# Nanobody Replacements Against an Acylphosphatase

Target, acylphosphatase from Desulfuromonas (possibly one domain of the full protein): MNLIRATLRISGRVQGVGYRNFVQQSATSFALTGWARNCTDGDVEVVVEGEEGDIRHLINCCQQGPSRAQVDKVNMSLSAHTGEFGSFSIRY

Starting design, a nanobody: QVQLQESGGGLVQAGGSLRLSCAASGNILSIWWWGWYRQAPGKEREFVASISDGGSTDYADSVKGRFTISRDNAKNTVYLQMNSLKPEDTAVYYCAVVVVVNLERRELESYWGQGTQVTVSS

A model of the two together, with the target as the first chain:
């Protein structure tokens, strides 16, 4: 078991297409915690914590996105798991 | 920048086999993992298979036992061996990769291939 934090920045047509809800549903299904928010530049930011294998599954989902999205790029950085989140939420 | 070059798609009769390849090139320090996805006409893109830097594999239920993902780390290449092909496997197949681009800042990026057509006829 390897607990990590991933911070993702997703670019493309990713706002107004149900992307954050899609990420929340995916993260919750993998028992991951954290949040997703829309950025003012049109990107989506995701902070997620949990087991590395489950985070890889989430990143797969983020690359795909929901059917209305067009994901151009996912930038990520990995850091230490903190345990600060109790669930996966959408931030506004 | 990282470029992905897919190859190996084509037309094959049901029951046949194909081997897809995807080579990554460009500014790559290491590869964290690979994935294969597919999209049939009128359907959403779906996960097919993945392989991690540690060698752990995962497969969609619809392809387990028929498809095998593998990699060659020295060539920065991932493969998908597709056996016992069925007409419902007809799709554009995409490779995806997550690469490490900065070790000190632990930064990674994902990239998609352009896709390669697989058509399975009866």
């Amino acid at each position: 078991m390897n607990l990590i934090r991933a911070t993702l920045r997703i670019s493309g047509r990713v706002q107004g297409v149900g992307y954050r809800n899609f990420v929340q549903q995916s993260a919750t299904s993998f028992a991951l915690t954290g949040w997703a928010r829309n950025c003012t530049d049109g990107d989506v930011e995701v902070v997620v914590e949990g087991e590395e294998g489950d985070i890889r599954h989430l990143i797969n989902c983020c690359q795909q996105g929901p059917s209305r999205a067009q994901v151009d790029k996912v930038n990520m950085s990995l850091s230490a798991h903190t345990g600060e989140f109790g669930s996966f939420s959408i931030r506004y | 920048q990282v470029q992905l070059q897919e190859s190996g798609g084509g037309l094959v009769q049901a029951g046949g086999s194909l081997r897809l390849s995807c080579a990554a090139s460009g500014n790559i320090l290491s590869i964290w993992w690979w994935g294969w996805y597919r999209q049939a006409p009128g359907k959403e893109r779906e996960f097919v298979a993945s392989i991690s830097d540690g060698g752990s594999t995962d497969y969609a239920d619809s392809v387990k036992g028929r498809f095998t993902i593998s990699r060659d780390n020295a060539k920065n290449t991932v493969y998908l061996q597709m056996n016992s092909l069925k007409p419902e496997d007809t799709a554009v197949y995409y490779c995806a990769v997550v690469v490490v681009v900065n070790l000190e800042r632990r930064e990674l990026e994902s990239y998609w291939g352009q896709g390669t057509q697989v058509t399975v006829s009866s």

All structures and binding outcomes reported here were computed by a structure prediction model; none was measured in a laboratory. Residues are numbered sequentially along each chain shown.

## Round 1: Asp58→Glu and Ser110→Tyr

With Asp58→Glu in CDR2 and Ser110→Tyr in CDR3, the nanobody was a better predicted binder than the starting design, and both replacements were carried forward. Glu58 kept the hydrogen bond that Asp58 had made to the target's His57. At position 110, the serine side chain had bonded to the backbone of the target's Val74. Tyr110 gave that up but kept the backbone pairing with Val74, packed against Ile59, Asn60 and Gln63, and hydrogen-bonded to Asn60. The larger aromatic side chain probably helped by covering more of the target, though the two changes were not separated.

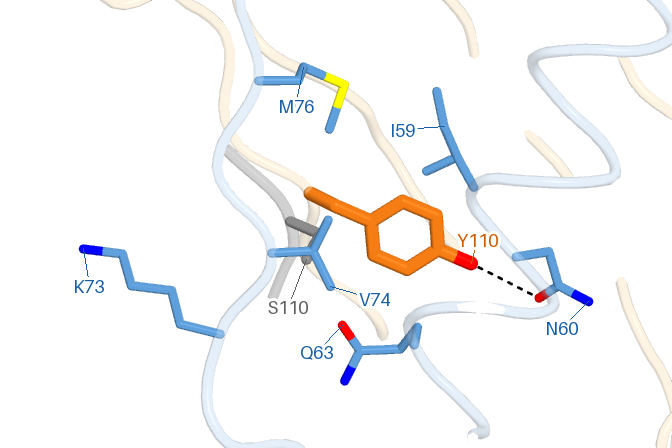
Ser110→Tyr, with the old side chain in gray, the new one in orange and target residues, including Ile59, Asn60, Gln63 and Val74, in blue. Dashes in these pictures mark polar contacts in a single prediction; a bond that most other predictions lack is treated as absent in the text.

## Round 2: Glu58→Asp and Leu108→Val

Reverting Glu58 to Asp and replacing Leu108 with Val in CDR3 gave a far poorer predicted binder than the best design so far, which was kept. Leu108 had packed on the target's Met76 and Leu78 and paired with Met76 through its backbone. The model found no reliable placement for the new pair, so there were no new contacts to compare. Valine's smaller side chain may have covered Met76 and Leu78 less well, but the change at 58 could also have contributed.

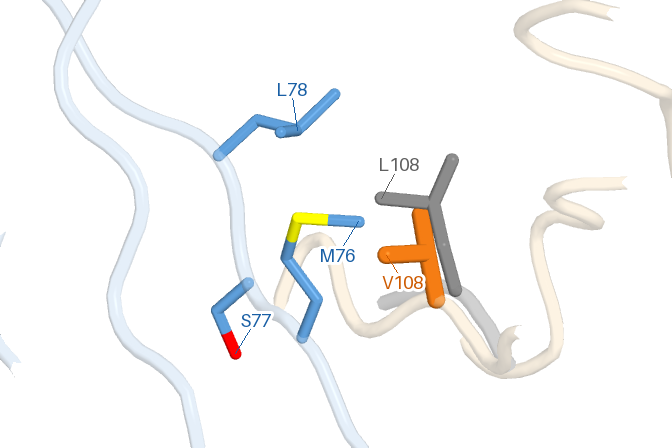
Leu108→Val beside the target's Met76, Ser77 and Leu78.

## Round 3: Trp33→Asp and Leu108→Val

This variant, with Trp33→Asp in CDR1 and Leu108→Val again in CDR3, was predicted to bind far more weakly, and the best design so far stayed in place. Trp33 had packed on the target's Arg56 and Ile59, while Leu108 had held its place against Met76 and Leu78. Again the model gave no dependable pose. Asp33 lacked tryptophan's broad nonpolar surface, a plausible loss next to Ile59, but the round could not show which replacement did the damage.

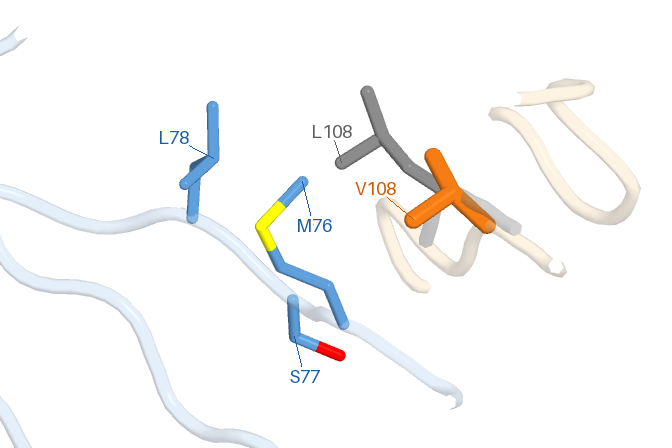
Leu108→Val near the target's Met76, Ser77 and Leu78.

## Round 4: Trp33→Gln and Ser52→Asp

Replacing Trp33 with Gln in CDR1 and Ser52 with Asp in CDR2 produced a better predicted binder, which became the best design so far. Gln33 gave up the packing on the target's Ile59 but stayed against Arg56 and hydrogen-bonded to both Arg56 and Asn60. Ser52 had made only marginal contact with Arg56; Asp52 packed on it. Nearby, Trp32 lost its hydrogen bond to the target's Glu52 but gained packing and a backbone hydrogen bond at Arg56. A likely reason for the gain was the more polar, negatively charged surroundings now offered to the positive Arg56.

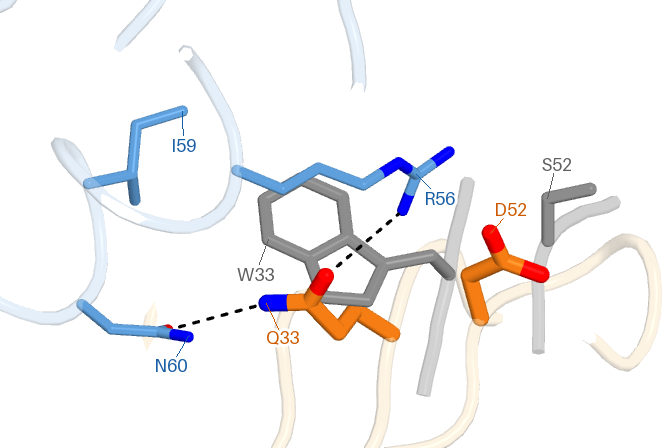
Trp33→Gln and Ser52→Asp around the target's Arg56, Ile59 and Asn60.

## Round 5: Gln33→Arg and Leu103→Pro

With Gln33→Arg in CDR1 and Leu103→Pro in CDR3, the design was predicted to bind far more weakly, and neither change was kept. Gln33 had bonded to the target's Arg56 and Asn60, whereas Leu103 had no steady contact with the target. The model could not place the variant with confidence. Arg33 would have brought a second positive charge towards Arg56, which may have been unfavorable, but a disturbance of the loop by Pro103 could not be excluded.

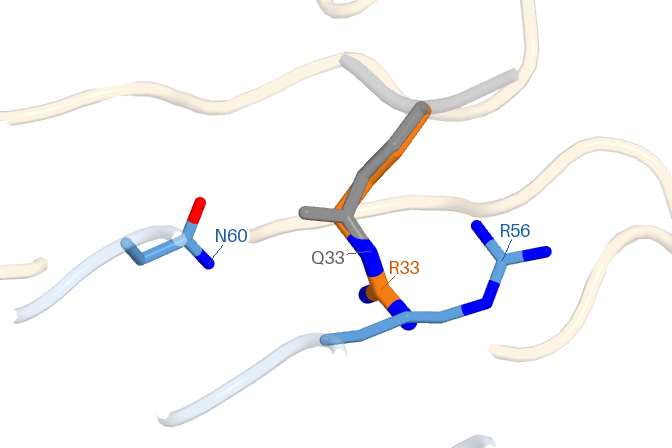
Gln33→Arg, laid onto the earlier design's pose, near the target's Arg56 and Asn60.

## Round 6: Asp53→Asn and Tyr110→Trp

Asp53→Asn in CDR2, combined with Tyr110→Trp in CDR3, made a poorer predicted binder, so the best design so far was unchanged. Asp53 had formed a salt bridge with the target's Arg56, despite lying near the like-charged Glu52; Asn53 kept only a hydrogen bond to Arg56. Trp110 still packed on Gln63 but left Ile59 and Asn60 for Val71, Lys73 and Val74. Losing the opposite charge beside Arg56 offered one likely reason, although the shift at 110 was a rival explanation.

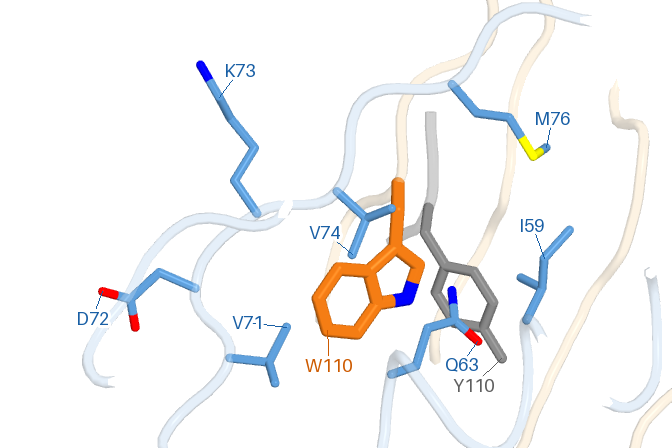
Tyr110→Trp among target residues including Ile59, Gln63, Val71, Lys73 and Val74.

## Round 7: Gln33→Asn and Glu107→Thr

The pairing of Gln33→Asn in CDR1 with Glu107→Thr in CDR3 was a far poorer predicted binder and was not adopted. Gln33 had reached the target's Arg56 and Asn60 with hydrogen bonds, while Glu107 had only grazed Met76 and Ser77. No trustworthy pose emerged for the variant. Asparagine carries the same amide group as glutamine on a shorter side chain, so it may have reached these partners less well; the effect of Thr107 remained unresolved.

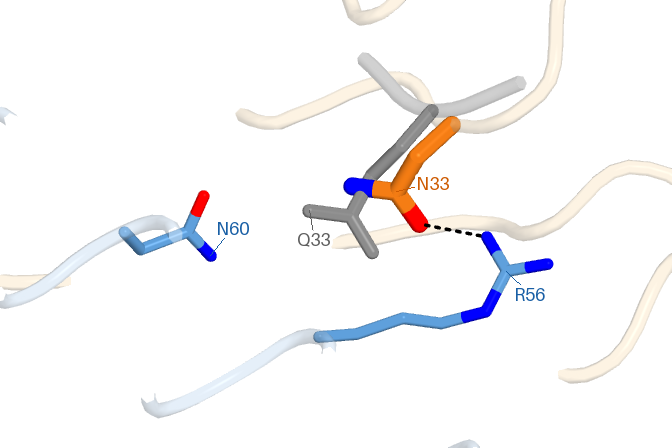
Gln33→Asn beside the target's Arg56 and Asn60.

## Round 8: Val98→Phe and Tyr110→Gly

Val98→Phe and Tyr110→Gly, both in CDR3, together gave a far better predicted binder, and the variant became the best design so far. Val98 had made only slight contact with the target's Met76; Phe98 packed on Ile59, Gln63, Val74 and Met76. Gly110 lost the tyrosine's contacts with Ile59, Asn60 and Gln63, but its backbone still paired with Val74 and also bonded to Lys73. The larger nonpolar ring at 98 plausibly took over much of the surface that Tyr110 had covered. Because the changes came together, neither could be credited alone.

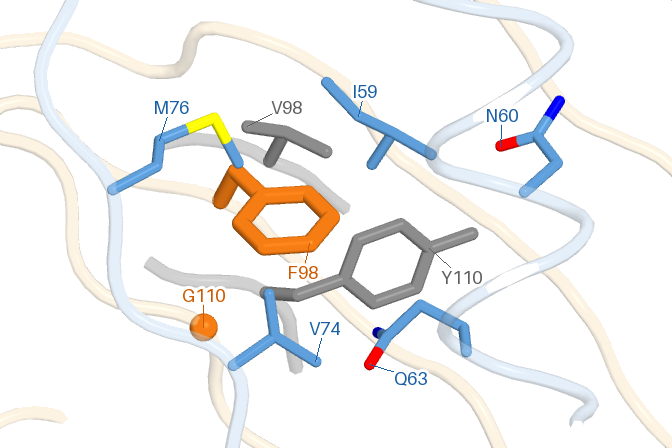
Val98→Phe and Tyr110→Gly near the target's Ile59, Asn60, Gln63, Val74 and Met76.

## Round 9: Phe98→His and Gly110→Tyr

Phe98→His and the return of Tyr at position 110 yielded a far poorer predicted binder, and the best design so far was retained. His98 hydrogen-bonded to the target's Gln63 and to the backbone of Val74, but it no longer packed on Ile59 or Val74. Tyr110 packed on Gln63, Lys73 and Val74, yet its backbone now bonded to Asn75 instead of Lys73 and Val74. Framework residue Trp112 also lost its contacts with Gln63 and Val71. Histidine's greater polarity may have suited this partly nonpolar patch less well than phenylalanine.

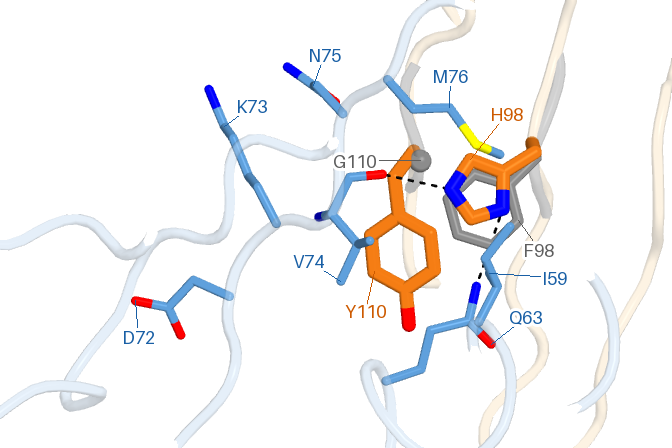
Phe98→His and Gly110→Tyr around target residues including Ile59, Gln63, Lys73, Val74 and Asn75.

## Round 10: Gly110→Pro and Tyr111→Lys

Replacing two neighbors in CDR3, Gly110 with Pro and Tyr111 with Lys, led to far weaker predicted binding, and both were dropped. Gly110 had used its backbone to bond to the target's Lys73 and Val74; Tyr111 had made only slight contact with Lys73. The model offered no confident arrangement afterwards. Proline has a reduced capacity for backbone hydrogen bonding, which may have cost the pairing here, though Lys111 also placed a positive charge near the target's Lys73.

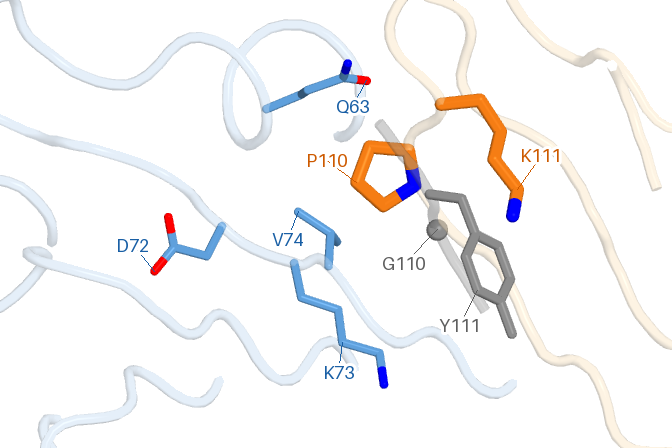
Gly110→Pro and Tyr111→Lys near the target's Gln63, Asp72, Lys73 and Val74.

## Round 11: Asp53→Asn and Phe98→Trp

With Asp53→Asn in CDR2 and Phe98→Trp in CDR3, the variant was a far poorer predicted binder than the best design so far, which stood. Trp98 preserved every packing contact of Phe98 and added a hydrogen bond to the target's Gln63, so the local contacts did not explain the drop. Asn53 replaced a salt bridge to Arg56 with a hydrogen bond, and unchanged Asp52 lost its own salt bridge to Arg56. Weaker charge pairing at Arg56 was a plausible cause, but a poor fit of the bulkier Trp98 remained possible.

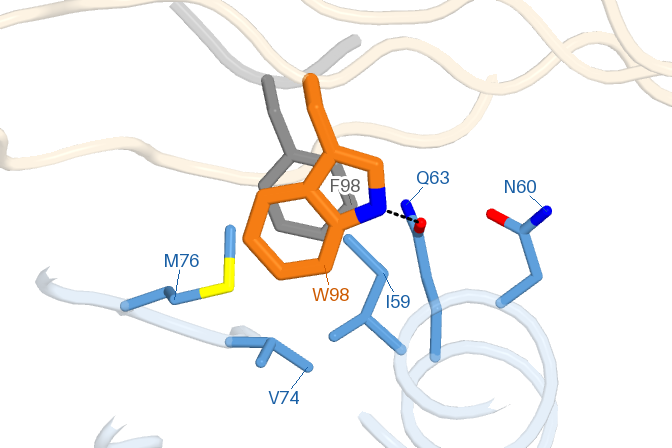
Phe98→Trp near the target's Ile59, Asn60, Gln63, Val74 and Met76.

## Round 12: Glu58→Asp and Phe98→Ile

Glu58→Asp in CDR2 together with Phe98→Ile in CDR3 was predicted to bind far more weakly, and neither replacement was kept. Asp58 still packed on and hydrogen-bonded to the target's His57 but lost the bond that Glu58 had made to Asn60. Ile98 kept Gln63 and Met76 but lost Ile59 and Val74. Isoleucine is nonpolar but lacks an aromatic ring, and its smaller surface may have mattered. The shorter acid at 58 may also have played a part.

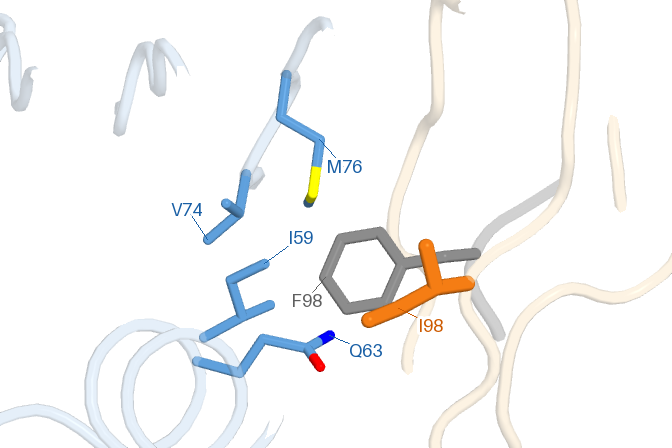
Phe98→Ile beside the target's Ile59, Gln63, Val74 and Met76.

## Round 13: Ser50→Asp and Glu107→Val

Ser50→Asp in CDR2 and Glu107→Val in CDR3 made a far poorer predicted binder, leaving the best design so far unchanged. Asp50 kept the hydrogen bond that Ser50 had made to the target's Asn60, and Val107 touched Met76 and Ser77 as lightly as Glu107 had. Elsewhere, Tyr37 lost packing on Gln64, while the backbone of Gly110 gained a bond to Asn75. These small shifts did not account for so large a drop.

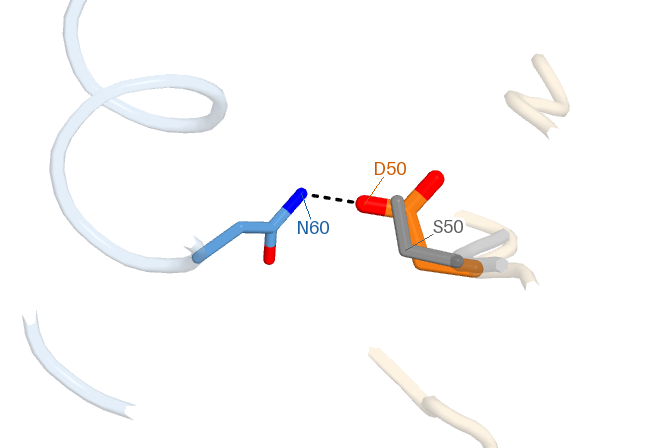
Ser50→Asp beside the target's Asn60.

## Round 14: Gln33→Arg and Phe98→Ile

The combination of Gln33→Arg in CDR1 and Phe98→Ile in CDR3 was a poorer predicted binder and was not carried forward. Arg33 lost contact with the target's Arg56 and instead packed on and bonded to Asn60; repulsion between like charges could explain that move. Ile98 again lost Ile59 and Val74. Trp32 also gave up its backbone bond to Arg56 and its packing on Met76 and Leu78. The separate costs of the two replacements were not resolved.

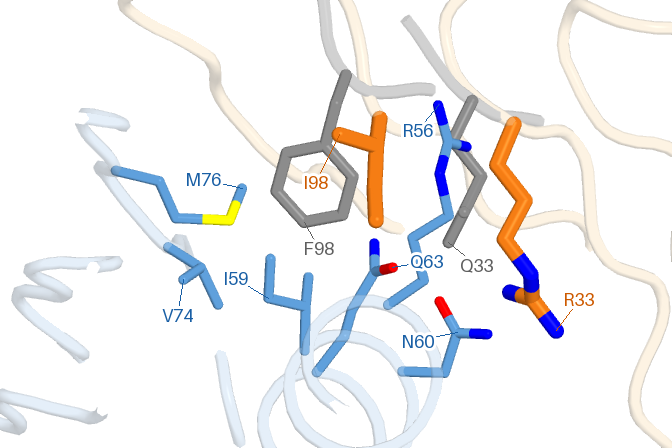
Gln33→Arg and Phe98→Ile near target residues including Arg56, Ile59, Asn60 and Gln63.

## Round 15: Trp32→Thr and Ser50→Asn

Trp32→Thr in CDR1 and Ser50→Asn in CDR2 resulted in far weaker predicted binding, and the best design so far remained. Trp32 had packed on the target's Arg56, Ile59, Met76 and Leu78, and Ser50 had bonded to Asn60. The model reached no confident pose with the replacements. Threonine is much smaller than tryptophan and could not have covered the same area, a likely but unisolated cause.

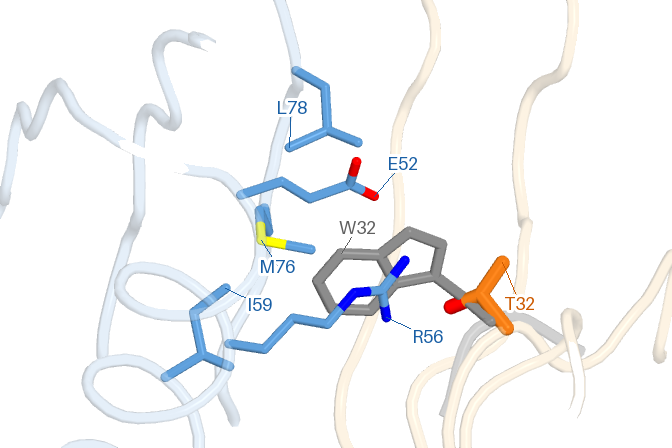
Trp32→Thr near the target's Glu52, Arg56, Ile59, Met76 and Leu78.

## Round 16: Phe98→Glu and Arg106→Gln

Phe98→Glu and Arg106→Gln, both in CDR3, gave a poorer predicted binder, and neither was retained. Glu98 hydrogen-bonded to the target's Gln63 and packed on Met76 but lost Ile59 and Val74. Gln106 kept both the backbone pairing and the packing that Arg106 had made with Leu78. The visible losses therefore lay at 98, where a charged side chain probably suited the nonpolar neighbors poorly.

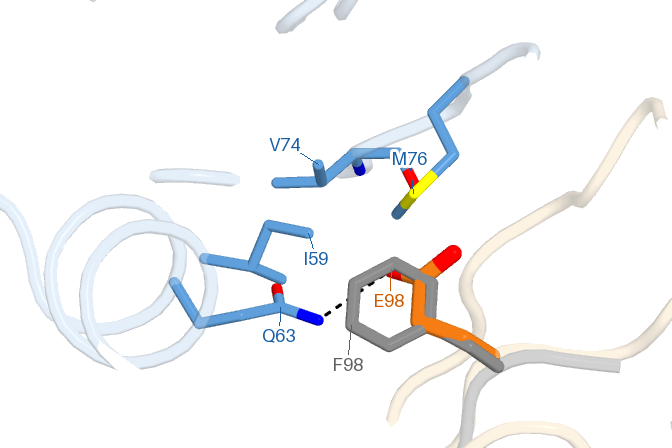
Phe98→Glu beside the target's Ile59, Gln63, Val74 and Met76.

## Final design

The best design overall was the one from Round 8, carrying Trp33→Gln, Ser52→Asp, Asp58→Glu, Val98→Phe and Ser110→Gly relative to the start. It was a far better predicted binder than the starting design.

Final design: QVQLQESGGGLVQAGGSLRLSCAASGNILSIWQWGWYRQAPGKEREFVASIDDGGSTEYADSVKGRFTISRDNAKNTVYLQMNSLKPEDTAVYYCAVFVVVNLERRELEGYWGQGTQVTVSS

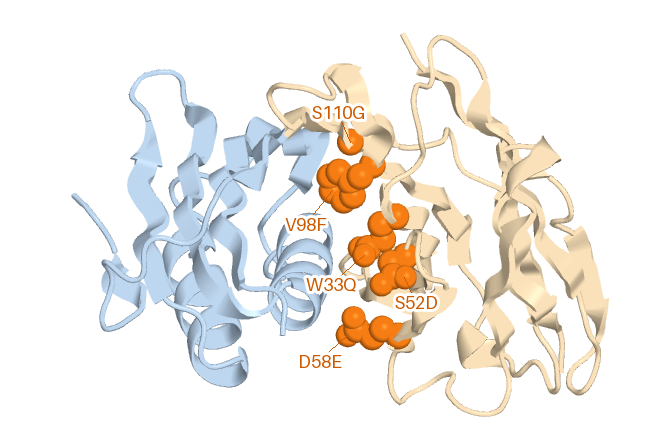
The whole final complex, with the target in pale blue, the binder in pale orange and the side chains that differ from the start as orange spheres.

## What this target wants from a binder

The predictions favored an aromatic side chain at binder position 98, set against the target's Ile59, Gln63, Val74 and Met76. Phenylalanine was the best found there; His, Ile, Trp and Glu all appeared in poorer variants, each alongside another change. Trp32 and Leu108 supplied further nonpolar cover over Met76 and Leu78, and the variants that shrank them fared far worse.

Around the target's Arg56, the predictions favored Gln33 with acids at 52 and 53. Arg or Asn at 33, and Asn at 53, occurred only in poorer variants. Glu58 suited His57 and Asn60, and small, polar Ser50 suited Asn60, although the contacts did not explain why Asp50 accompanied so large a loss.

Along the target's strand from Lys73 to Leu78, the backbones of binder residues 106, 108 and 110 did much of the work. Glycine at 110 was favored once Phe98 was present, while proline was best avoided. Since every round changed two positions at once, these preferences are better read as strong hints than as isolated effects.